# An antibody Fv at the N-terminal face of a ubiquitin-like domain

Start with the methionine at the very tip of the target chain, which offers both a flexible, greasy side chain and a backbone open to hydrogen bonding. It belongs to a ubiquitin-like domain-containing protein from Eubacteriales. Our binder is an antibody Fv, with a heavy chain (HC) and a light chain (LC).

Target: MDKINVEVIVPAINKKYEFLLPIVMKVNVAKQLMTGIVCNLEGINFDNENLMLCYIDKGEEIGSNLSIEEAGIKDGSKLLMV

Starting design: VH: QVQLQESGPGLVKPSETLSLTCTVSGFSKGYAYYHWVRQAPGKGLEWLGVIDDSGNTDYNTPFTSRLTISVDTSKNQFSLKLSSVTAADTAVYYCARVDLLGREHWGQGTLVTVSS VL: EIVLTQSPDFQSVTPKEKVTITCRASQSVSTQLHWYQQKPDQSPKLLIKHATTRESGIPSRFSGSGSGTDFTLTINSLEAEDAATYYCQQDYGSTITFGQGTKLEIK

Structure prediction before any mutation:
């Protein structure tokens, strides 16, 4: 099963997390799952629909209907959740 | 707290199918990876395979022809079927769950003996 | 198949001493190498993930190092409770293998 380690940086709370994501998972599904985990860990309430998942280098929003693989996200990639 | 418990027959006859179920309980939400690992008495750990919540599987190469792993997310269960068993399949069988943060929870293991 | 070879197979060690266990992979596994502890009659417990990252709740006397093919688990000041069998495990790609194990006993 192909899965990758992805670092997700959440600037609003000055935290980062390492996630094990399947490469076939849709970005919008991954965002929803990761948002839920962050909210649970930190005891906070982010609205998933108001958050964007972005590439760290350009800050460009990642297409939500792409899979992790189709979005060009690789093992060790860093993403922003803003 | 997430808890895992293996269940199934402790004795299986040679040539038959070994069948085990792992029940996941506690507050366990979200996507995960579900593994089976075994350990023959006095021996090391041997990975058998994995299934994710979407039903995607990978099996250890020696077992690809005999092993089936399945998941039933509605029952919080995943299972192992190993066909055509011999005495070499006698082992403690562990189930394990790995979440998207890489946190692991293991069952306590169940001994399955293959004997006439 | 990626074969992991641990050294030594067995070691008897005096409390408070430093213990080093090595794991050699038959091909590069990058940093996808993890260490487990297993006490008698218990399930395995994750100690170190991704070669160097200590799992939550693991005492600081445990550390890991290495990348590629050569990896080391170090216990800096052995405690009696550390008597166990230690396994390295790789998950590079889609398949998982374990080392043969290193049994650690207290003198």
């Amino acid at each position: 099963m192909d899965k990758i380690n992805v670092e997700v940086i959440v600037p609003a709370i000055n935290k980062k997390y390492e996630f094990l994501l399947p490469i076939v998972m849709k970005v919008n599904v991954a965002k929803q799952l990761m948002t839920g985990i962050v909210c649970n860990l930190e005891g906070i309430n982010f609205d998933n629909e108001n958050l964007m998942l972005c590439y760290i280098d350009k800050g460009e929003e990642i297409g939500s209907n792409l899979s992790i693989e189709e979005a060009g996200i690789k093992d060790g990639s860093k993403l922003l959740m803003v | 707290q997430v808890q895992l418990q293996e269940s199934g027959p402790g004795l299986v006859k040679p040539s038959e199918t070994l069948s085990l179920t792992c029940t996941v309980s506690g507050f366990s939400k979200g996507y995960a990876y579900y593994h089976w690992v075994r350990q023959a008495p006095g021996k090391g750990l041997e990975w058998l395979g994995v299934i994710d919540d979407s039903g995607n599987t990978d099996y250890n190469t020696p077992f690809t022809s005999r092993l089936t792993i399945s998941v039933d997310t509605s029952k919080n269960q995943f299972s192992l079927k190993l066909s055509s068993v011999t005495a070499a399949d006698t082992a403690v069988y562990y189930c394990a769950r790995v979440d998207l943060l890489g946190r692991e929870h293991w069952g306590q293991g169940t001994l399955v003996t293959v004997s006439s | 198949e990626i074969v992991l070879t641990q050294s030594p197979d067995f070691q008897s060690v005096t409390p408070k001493e430093k213990v080093t266990i090595t794991c050699r992979a038959s091909q590069s596994v990058s940093t996808q190498l993890h260490w487990y502890q297993q006490k008698p009659d218990q399930s395995p417990k994750l100690l170190i993930k991704h070669a160097t990252t200590r799992e939550s709740g693991i005492p600081s006397r445990f550390s890991g190092s290495g990348s590629g093919t050569d990896f080391t688990l170090t216990i800096n000041s052995l405690e009696a409770e550390d008597a166990a069998t230690y396994y390295c495990q790789q998950d590079y790609g889609s398949t998982i293998t374990f080392g043969q194990g290193t049994k650690l006993e207290i003198k």

Numbering runs sequentially along each chain, and residues without an HC or LC label are the target's. Every structure and every effect on binding here is computed rather than measured. Each round edits the current lead, the best design so far.

## The hydrophobic patch

Round 1 is HC Y31I + HC L100V. HC Tyr31 rests against Pro22, Met25 and Leu33. HC Leu100 touches Leu33 and Ile37 on the target's helix and makes a backbone-to-backbone hydrogen bond with Leu20. In the model, the pair renders the binder far less sticky. No reliable bound structure emerges, so we cannot divide the blame.

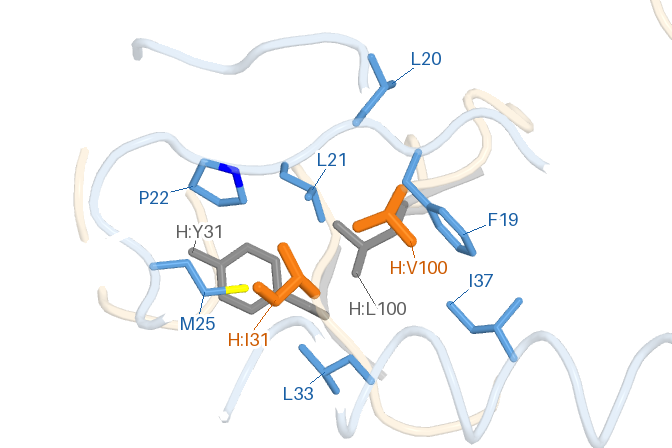
HC Y31I + HC L100V laid onto the earlier pose near Leu20, Pro22, Met25, Leu33 and Ile37, with old side chains gray, new ones orange and target residues blue. Only one of the repeated predictions is pictured each time, with dashes for its possible hydrogen bonds; the text counts only contacts that most of the models share.

Round 2 takes HC L100V alone, shortening the leucine that meets Leu33 and Ile37. Grafting it onto the current lead loosens the predicted grip. Valine keeps the backbone bond and touches Phe19, Leu20 and Leu33, but misses Ile37, suggesting that reach toward the helix matters.

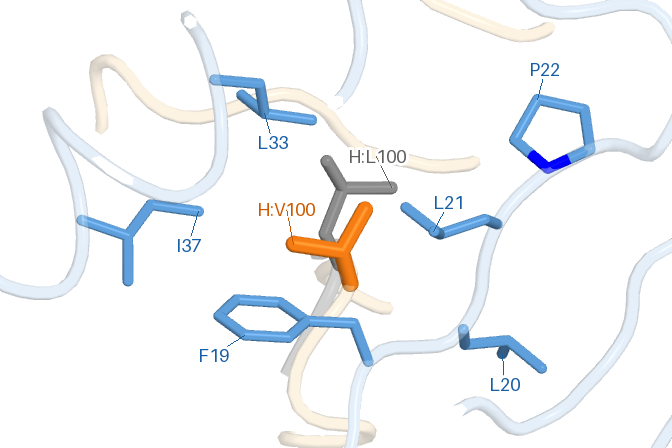
HC L100V among Phe19, Leu20, Leu33 and Ile37.

## Between Met1 and Pro22

For round 3, let's talk about HC D52L, where the aspartate lies against Met1. It is predicted to help binding, and the edit joins the current lead. Leucine touches both Met1 and Pro22, while HC Tyr31 lets go of Pro22 and HC Tyr33 of Met1. A hydrocarbon probably suits these nonpolar neighbors better than a carboxylate, which is costly to pull out of water.

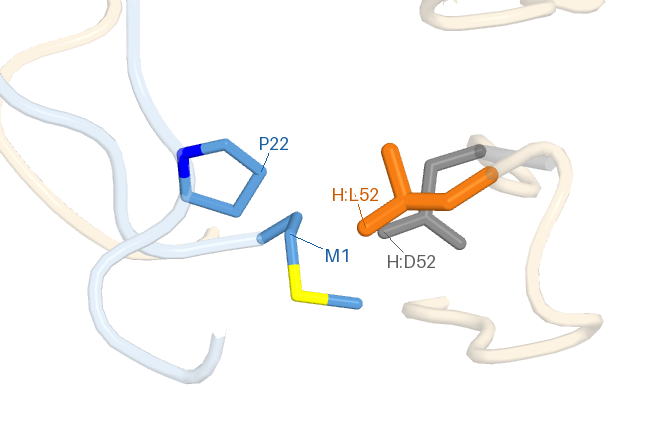
HC D52L beside Met1 and Pro22.

Round 4, HC L52W, puts a large ring where leucine spans Met1 and Pro22. Predicted affinity weakens, so leucine stays. Tryptophan meets Asp2 instead. Despite gains elsewhere, HC Asp58 and LC Ser94 lose their hydrogen bonds to Met1, and LC Asp91 its salt bridge to Lys3. The ring is probably too bulky for this spot.

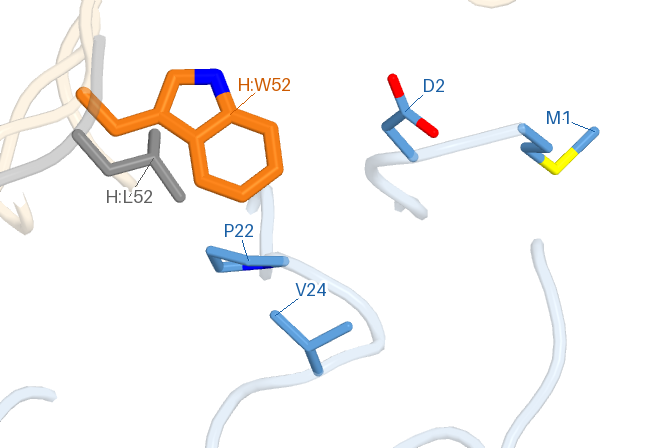
HC L52W with Met1, Asp2, Pro22 and Val24.

## The helix edge and the chain tip

Round 5 is HC R103N, at an arginine that only grazes Leu41. The modelled binder is about as sticky as before, and the edit is not kept. Asparagine finds no lasting contact, as we might expect at the rim of an interface.

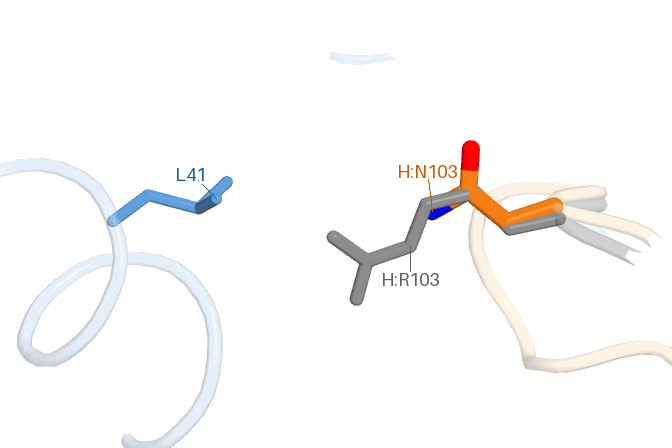
HC R103N near Leu41.

Round 6 is LC S94V. The serine's backbone hydrogen-bonds to Asp2 and to the backbone of Met1. Grafting in valine loosens the computed grip. The Met1 bond survives, but the Asp2 bond goes, as does the packing of HC Tyr33 against Leu20. A branched side chain may restrict how this loop sits.

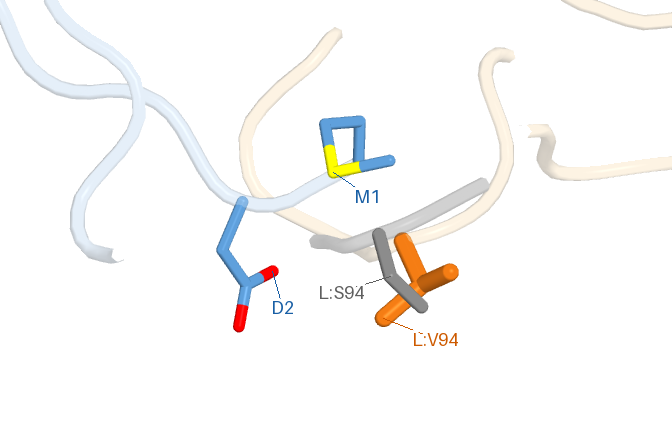
LC S94V beside Met1 and Asp2.

For round 7, consider HC D58I. The aspartate lies against Met1 and hydrogen-bonds to its backbone. The edit badly hurts predicted binding. Isoleucine merely brushes Asp2, and new contacts elsewhere, including a backbone bond from LC Gly93 to Met1, do not compensate. The likely cost is the side-chain hydrogen bond, which a hydrocarbon cannot make.

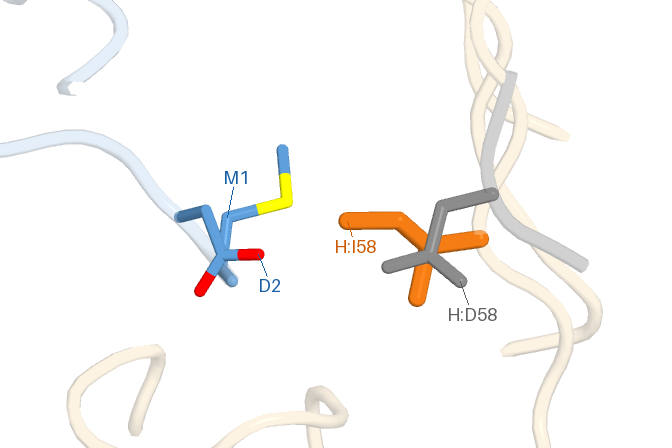
HC D58I with Met1 and Asp2.

## Around Phe19, Ile37 and Met1

Round 8 is HC Y31V + HC L101F. The tyrosine covers Met25 and Leu33, and the leucine nestles among Phe19, Ile37 and Leu41. Predicted affinity falls sharply, and the model cannot place the binder with confidence. Valine may leave a gap, or phenylalanine may crowd the patch, but neither edit is isolated.

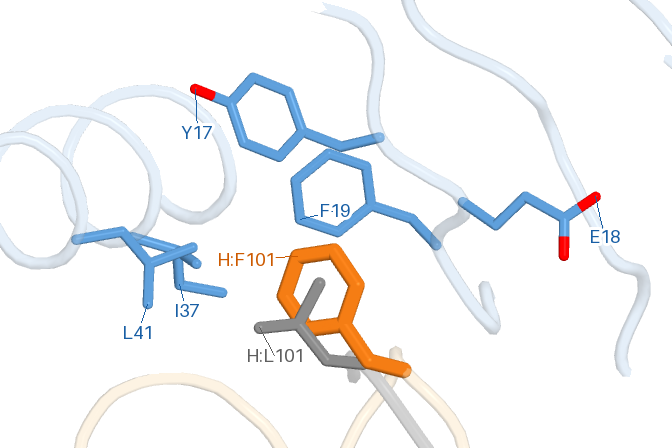
HC L101F laid onto the earlier pose near Tyr17, Phe19, Ile37 and Leu41.

Round 9, LC S94I, returns to the serine whose backbone bonds to Met1 and Asp2. In the model, it makes the binder less sticky. Like valine, isoleucine keeps the Met1 bond and drops the Asp2 bond. Both branch close to the backbone, strengthening the suspicion that this shape fits the loop poorly.

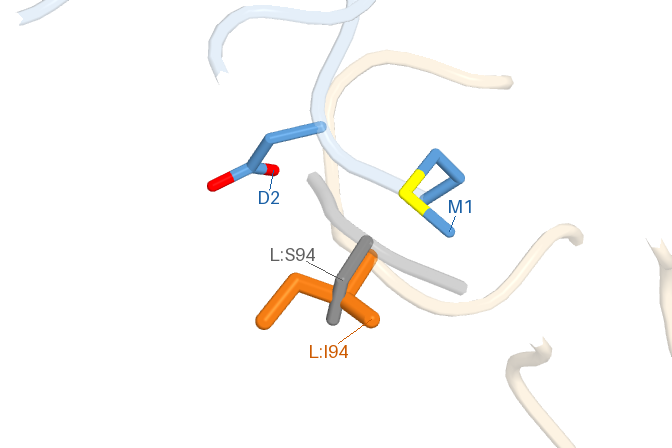
LC S94I beside Met1 and Asp2.

Round 10 is HC D58N + HC L101I, changing the aspartate bonded to Met1 and the leucine against Phe19, Ile37 and Leu41. Adding both to the current lead loosens its predicted grip. Asparagine hardly reaches Met1, and LC Ser94 loses its bond there too. Isoleucine keeps Phe19 and Ile37 but trades Leu41 for Tyr17. Either the lost charge or the altered shape could be responsible.

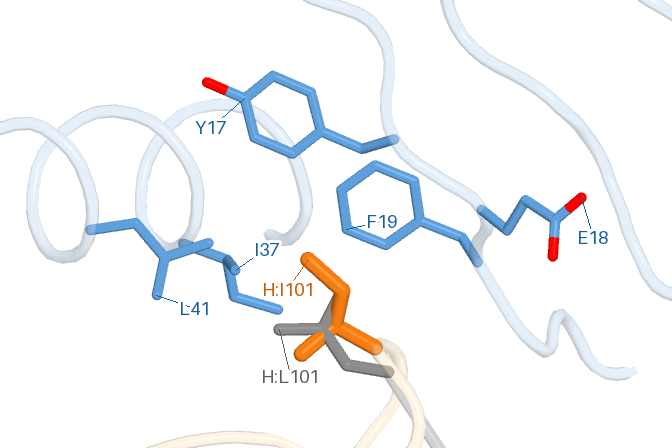
HC L101I among Tyr17, Phe19, Ile37 and Leu41.

In round 11, let's talk about HC L100K + LC S94A. The leucine bonds to Leu20 and touches Leu33 and Ile37, while the serine bonds to Met1 and Asp2. The pair is predicted to hurt binding severely, leaving no trustworthy complex to inspect. Burying lysine's charge in a greasy patch is a plausible cause, though alanine may contribute.

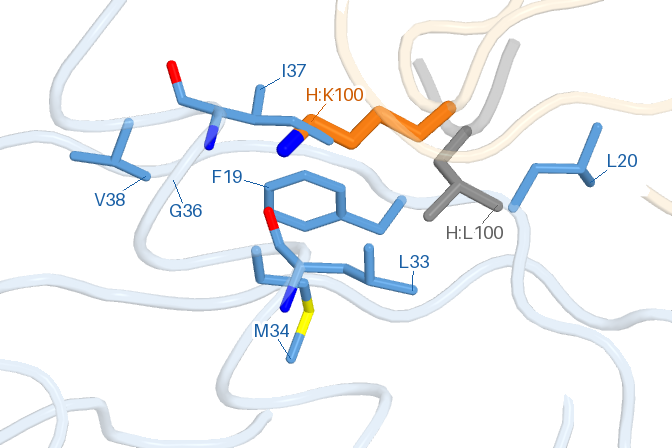
HC L100K laid onto the earlier pose near Phe19, Leu20, Leu33 and Ile37.

Round 12, HC D58Y + HC L100M, replaces the aspartate holding Met1 and the leucine on Leu33 and Ile37. Computed affinity weakens greatly. Methionine preserves leucine's contacts, backbone bond included, whereas tyrosine touches Met1 without the hydrogen bond. That points toward HC position 58, although the pair cannot prove it.

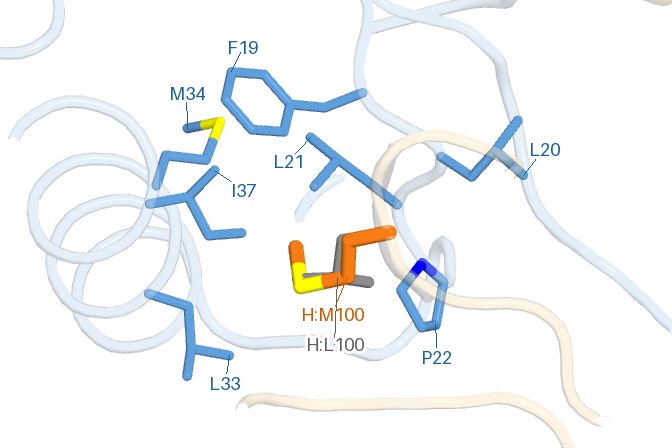
HC L100M among Phe19, Leu20, Leu33 and Ile37.

## The heavy-chain loop around Met1

Round 13 is HC D58L alone, again at the aspartate bonded to Met1's backbone. It renders the modelled binder far less sticky, with no dependable bound arrangement. Compare round 3, where the same swap helps predicted binding beside the same methionine. The difference is probably that HC Asp52 only touches Met1, while HC Asp58 puts its polar group to use.

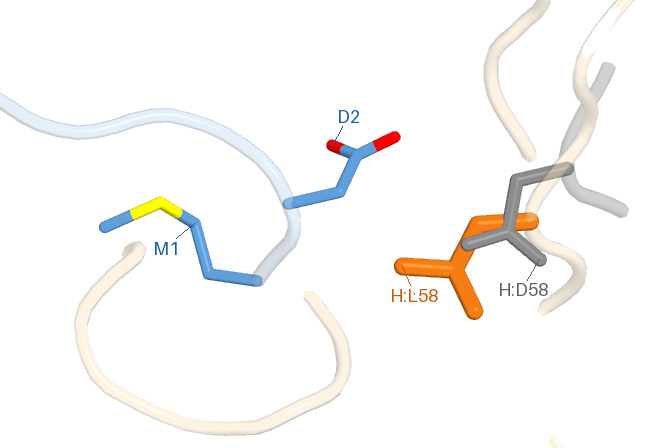
HC D58L with Met1 and Asp2.

Round 14 is HC V50L + HC N56E. The valine skims Met1, and the asparagine skims Met1 and Val24. Grafting on this pair loosens the predicted grip. Leucine makes fuller contact with Met1, while glutamate retains only a faint touch on Val24. These contacts do not explain the loss. The current lead still carries only HC D52L.

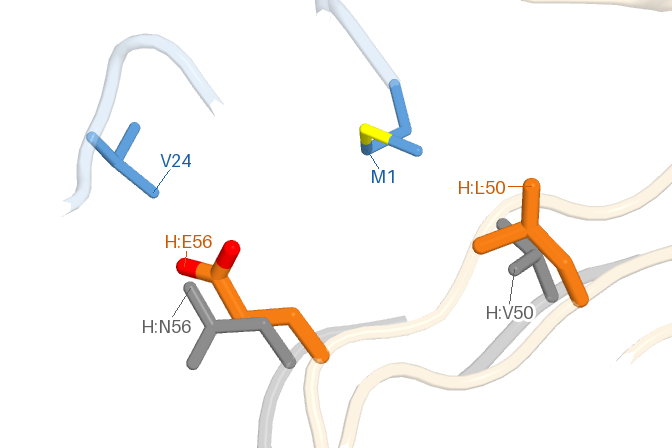
HC V50L + HC N56E near Met1 and Val24.

## The strand at Lys3 and Asn5

For round 15, take HC R103F + LC D91W. The arginine grazes Leu41, and the aspartate forms a salt bridge with Lys3. The pair helps predicted binding, and both edits enter the current lead.

Phenylalanine has no stable target contact. Tryptophan lies against Lys3 and Leu20, and its backbone hydrogen-bonds to Lys3. LC Gln32 gains packing and a hydrogen bond at Asn5, and LC Gly93 pairs with the backbone of Lys3. Meanwhile, LC His50 stops packing against Asn5 and LC Ser94 loses its Met1 bond. A ring covering lysine's hydrocarbon stem, together with the new bonds, may outweigh the salt bridge, but neither edit is tested alone.

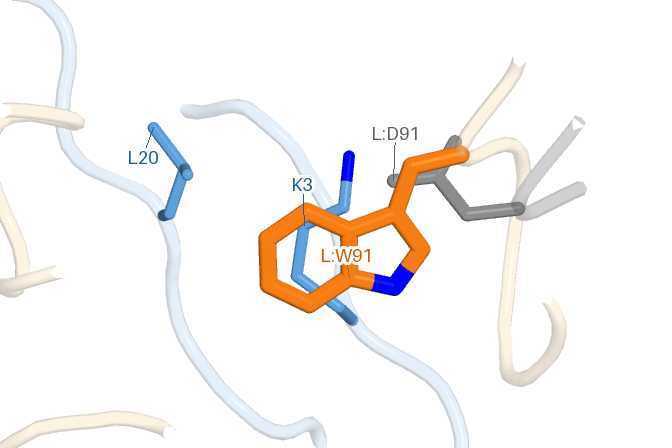
LC D91W beside Lys3 and Leu20.

Round 16 is LC Q32F, at the glutamine that touches and hydrogen-bonds to Asn5. Predicted affinity drops steeply, so glutamine stays. Phenylalanine contacts Asn5 and Asp75 but cannot supply that bond, and the LC Gly93 bond to Lys3 disappears as well. This polar corner seems to need a polar partner.

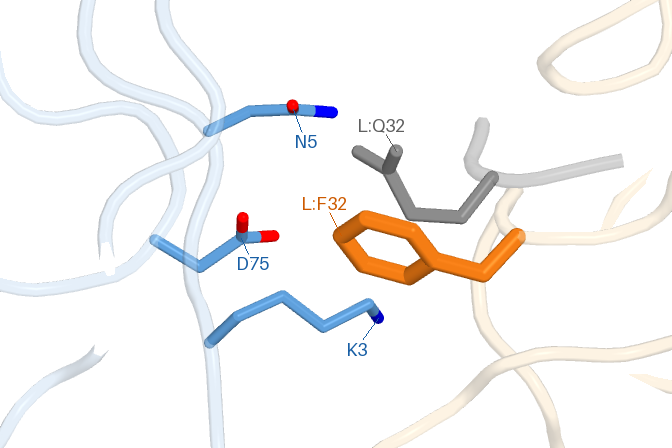
LC Q32F with Lys3, Asn5 and Asp75.

## The whole interface

The best design overall carries HC D52L + HC R103F + LC D91W. It is predicted to bind far better than the start, with a confidently modelled interface.

Final design: VH: QVQLQESGPGLVKPSETLSLTCTVSGFSKGYAYYHWVRQAPGKGLEWLGVILDSGNTDYNTPFTSRLTISVDTSKNQFSLKLSSVTAADTAVYYCARVDLLGFEHWGQGTLVTVSS VL: EIVLTQSPDFQSVTPKEKVTITCRASQSVSTQLHWYQQKPDQSPKLLIKHATTRESGIPSRFSGSGSGTDFTLTINSLEAEDAATYYCQQWYGSTITFGQGTKLEIK

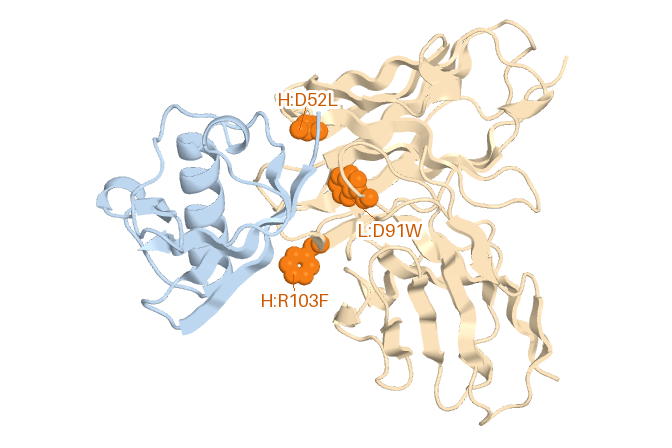
The final complex, with the target pale blue, the binder pale orange and the side chains from HC D52L + HC R103F + LC D91W as orange spheres.

So what does this target want? Over the patch formed by Phe19, Leu33, Ile37 and Leu41, the predictions favor leucines at HC 100 and 101, with HC Tyr31 alongside on Pro22, Met25 and Leu33. The backbone of Leu20 takes hydrogen bonds from HC Leu100 and HC Tyr33. At Met1 they favor a division of labor: a medium-sized nonpolar side chain at HC 52 for packing, and aspartate at HC 58 to bond to the backbone. Along Lys3 and Asn5 they favor a hydrogen-bonding glutamine at LC 32 and, on the evidence of a paired edit, tryptophan at LC 91.

The predictions argue against replacing HC Asp58, shortening HC Leu100, putting a large ring at HC 52 or LC 32, or placing valine or isoleucine at LC 94. Less certainly, they disfavor a charge at HC 100 and a smaller residue at HC 31. Nonpolar side chains look useful where they fit the space and leave the side-chain hydrogen bonds to Met1 and Asn5 intact.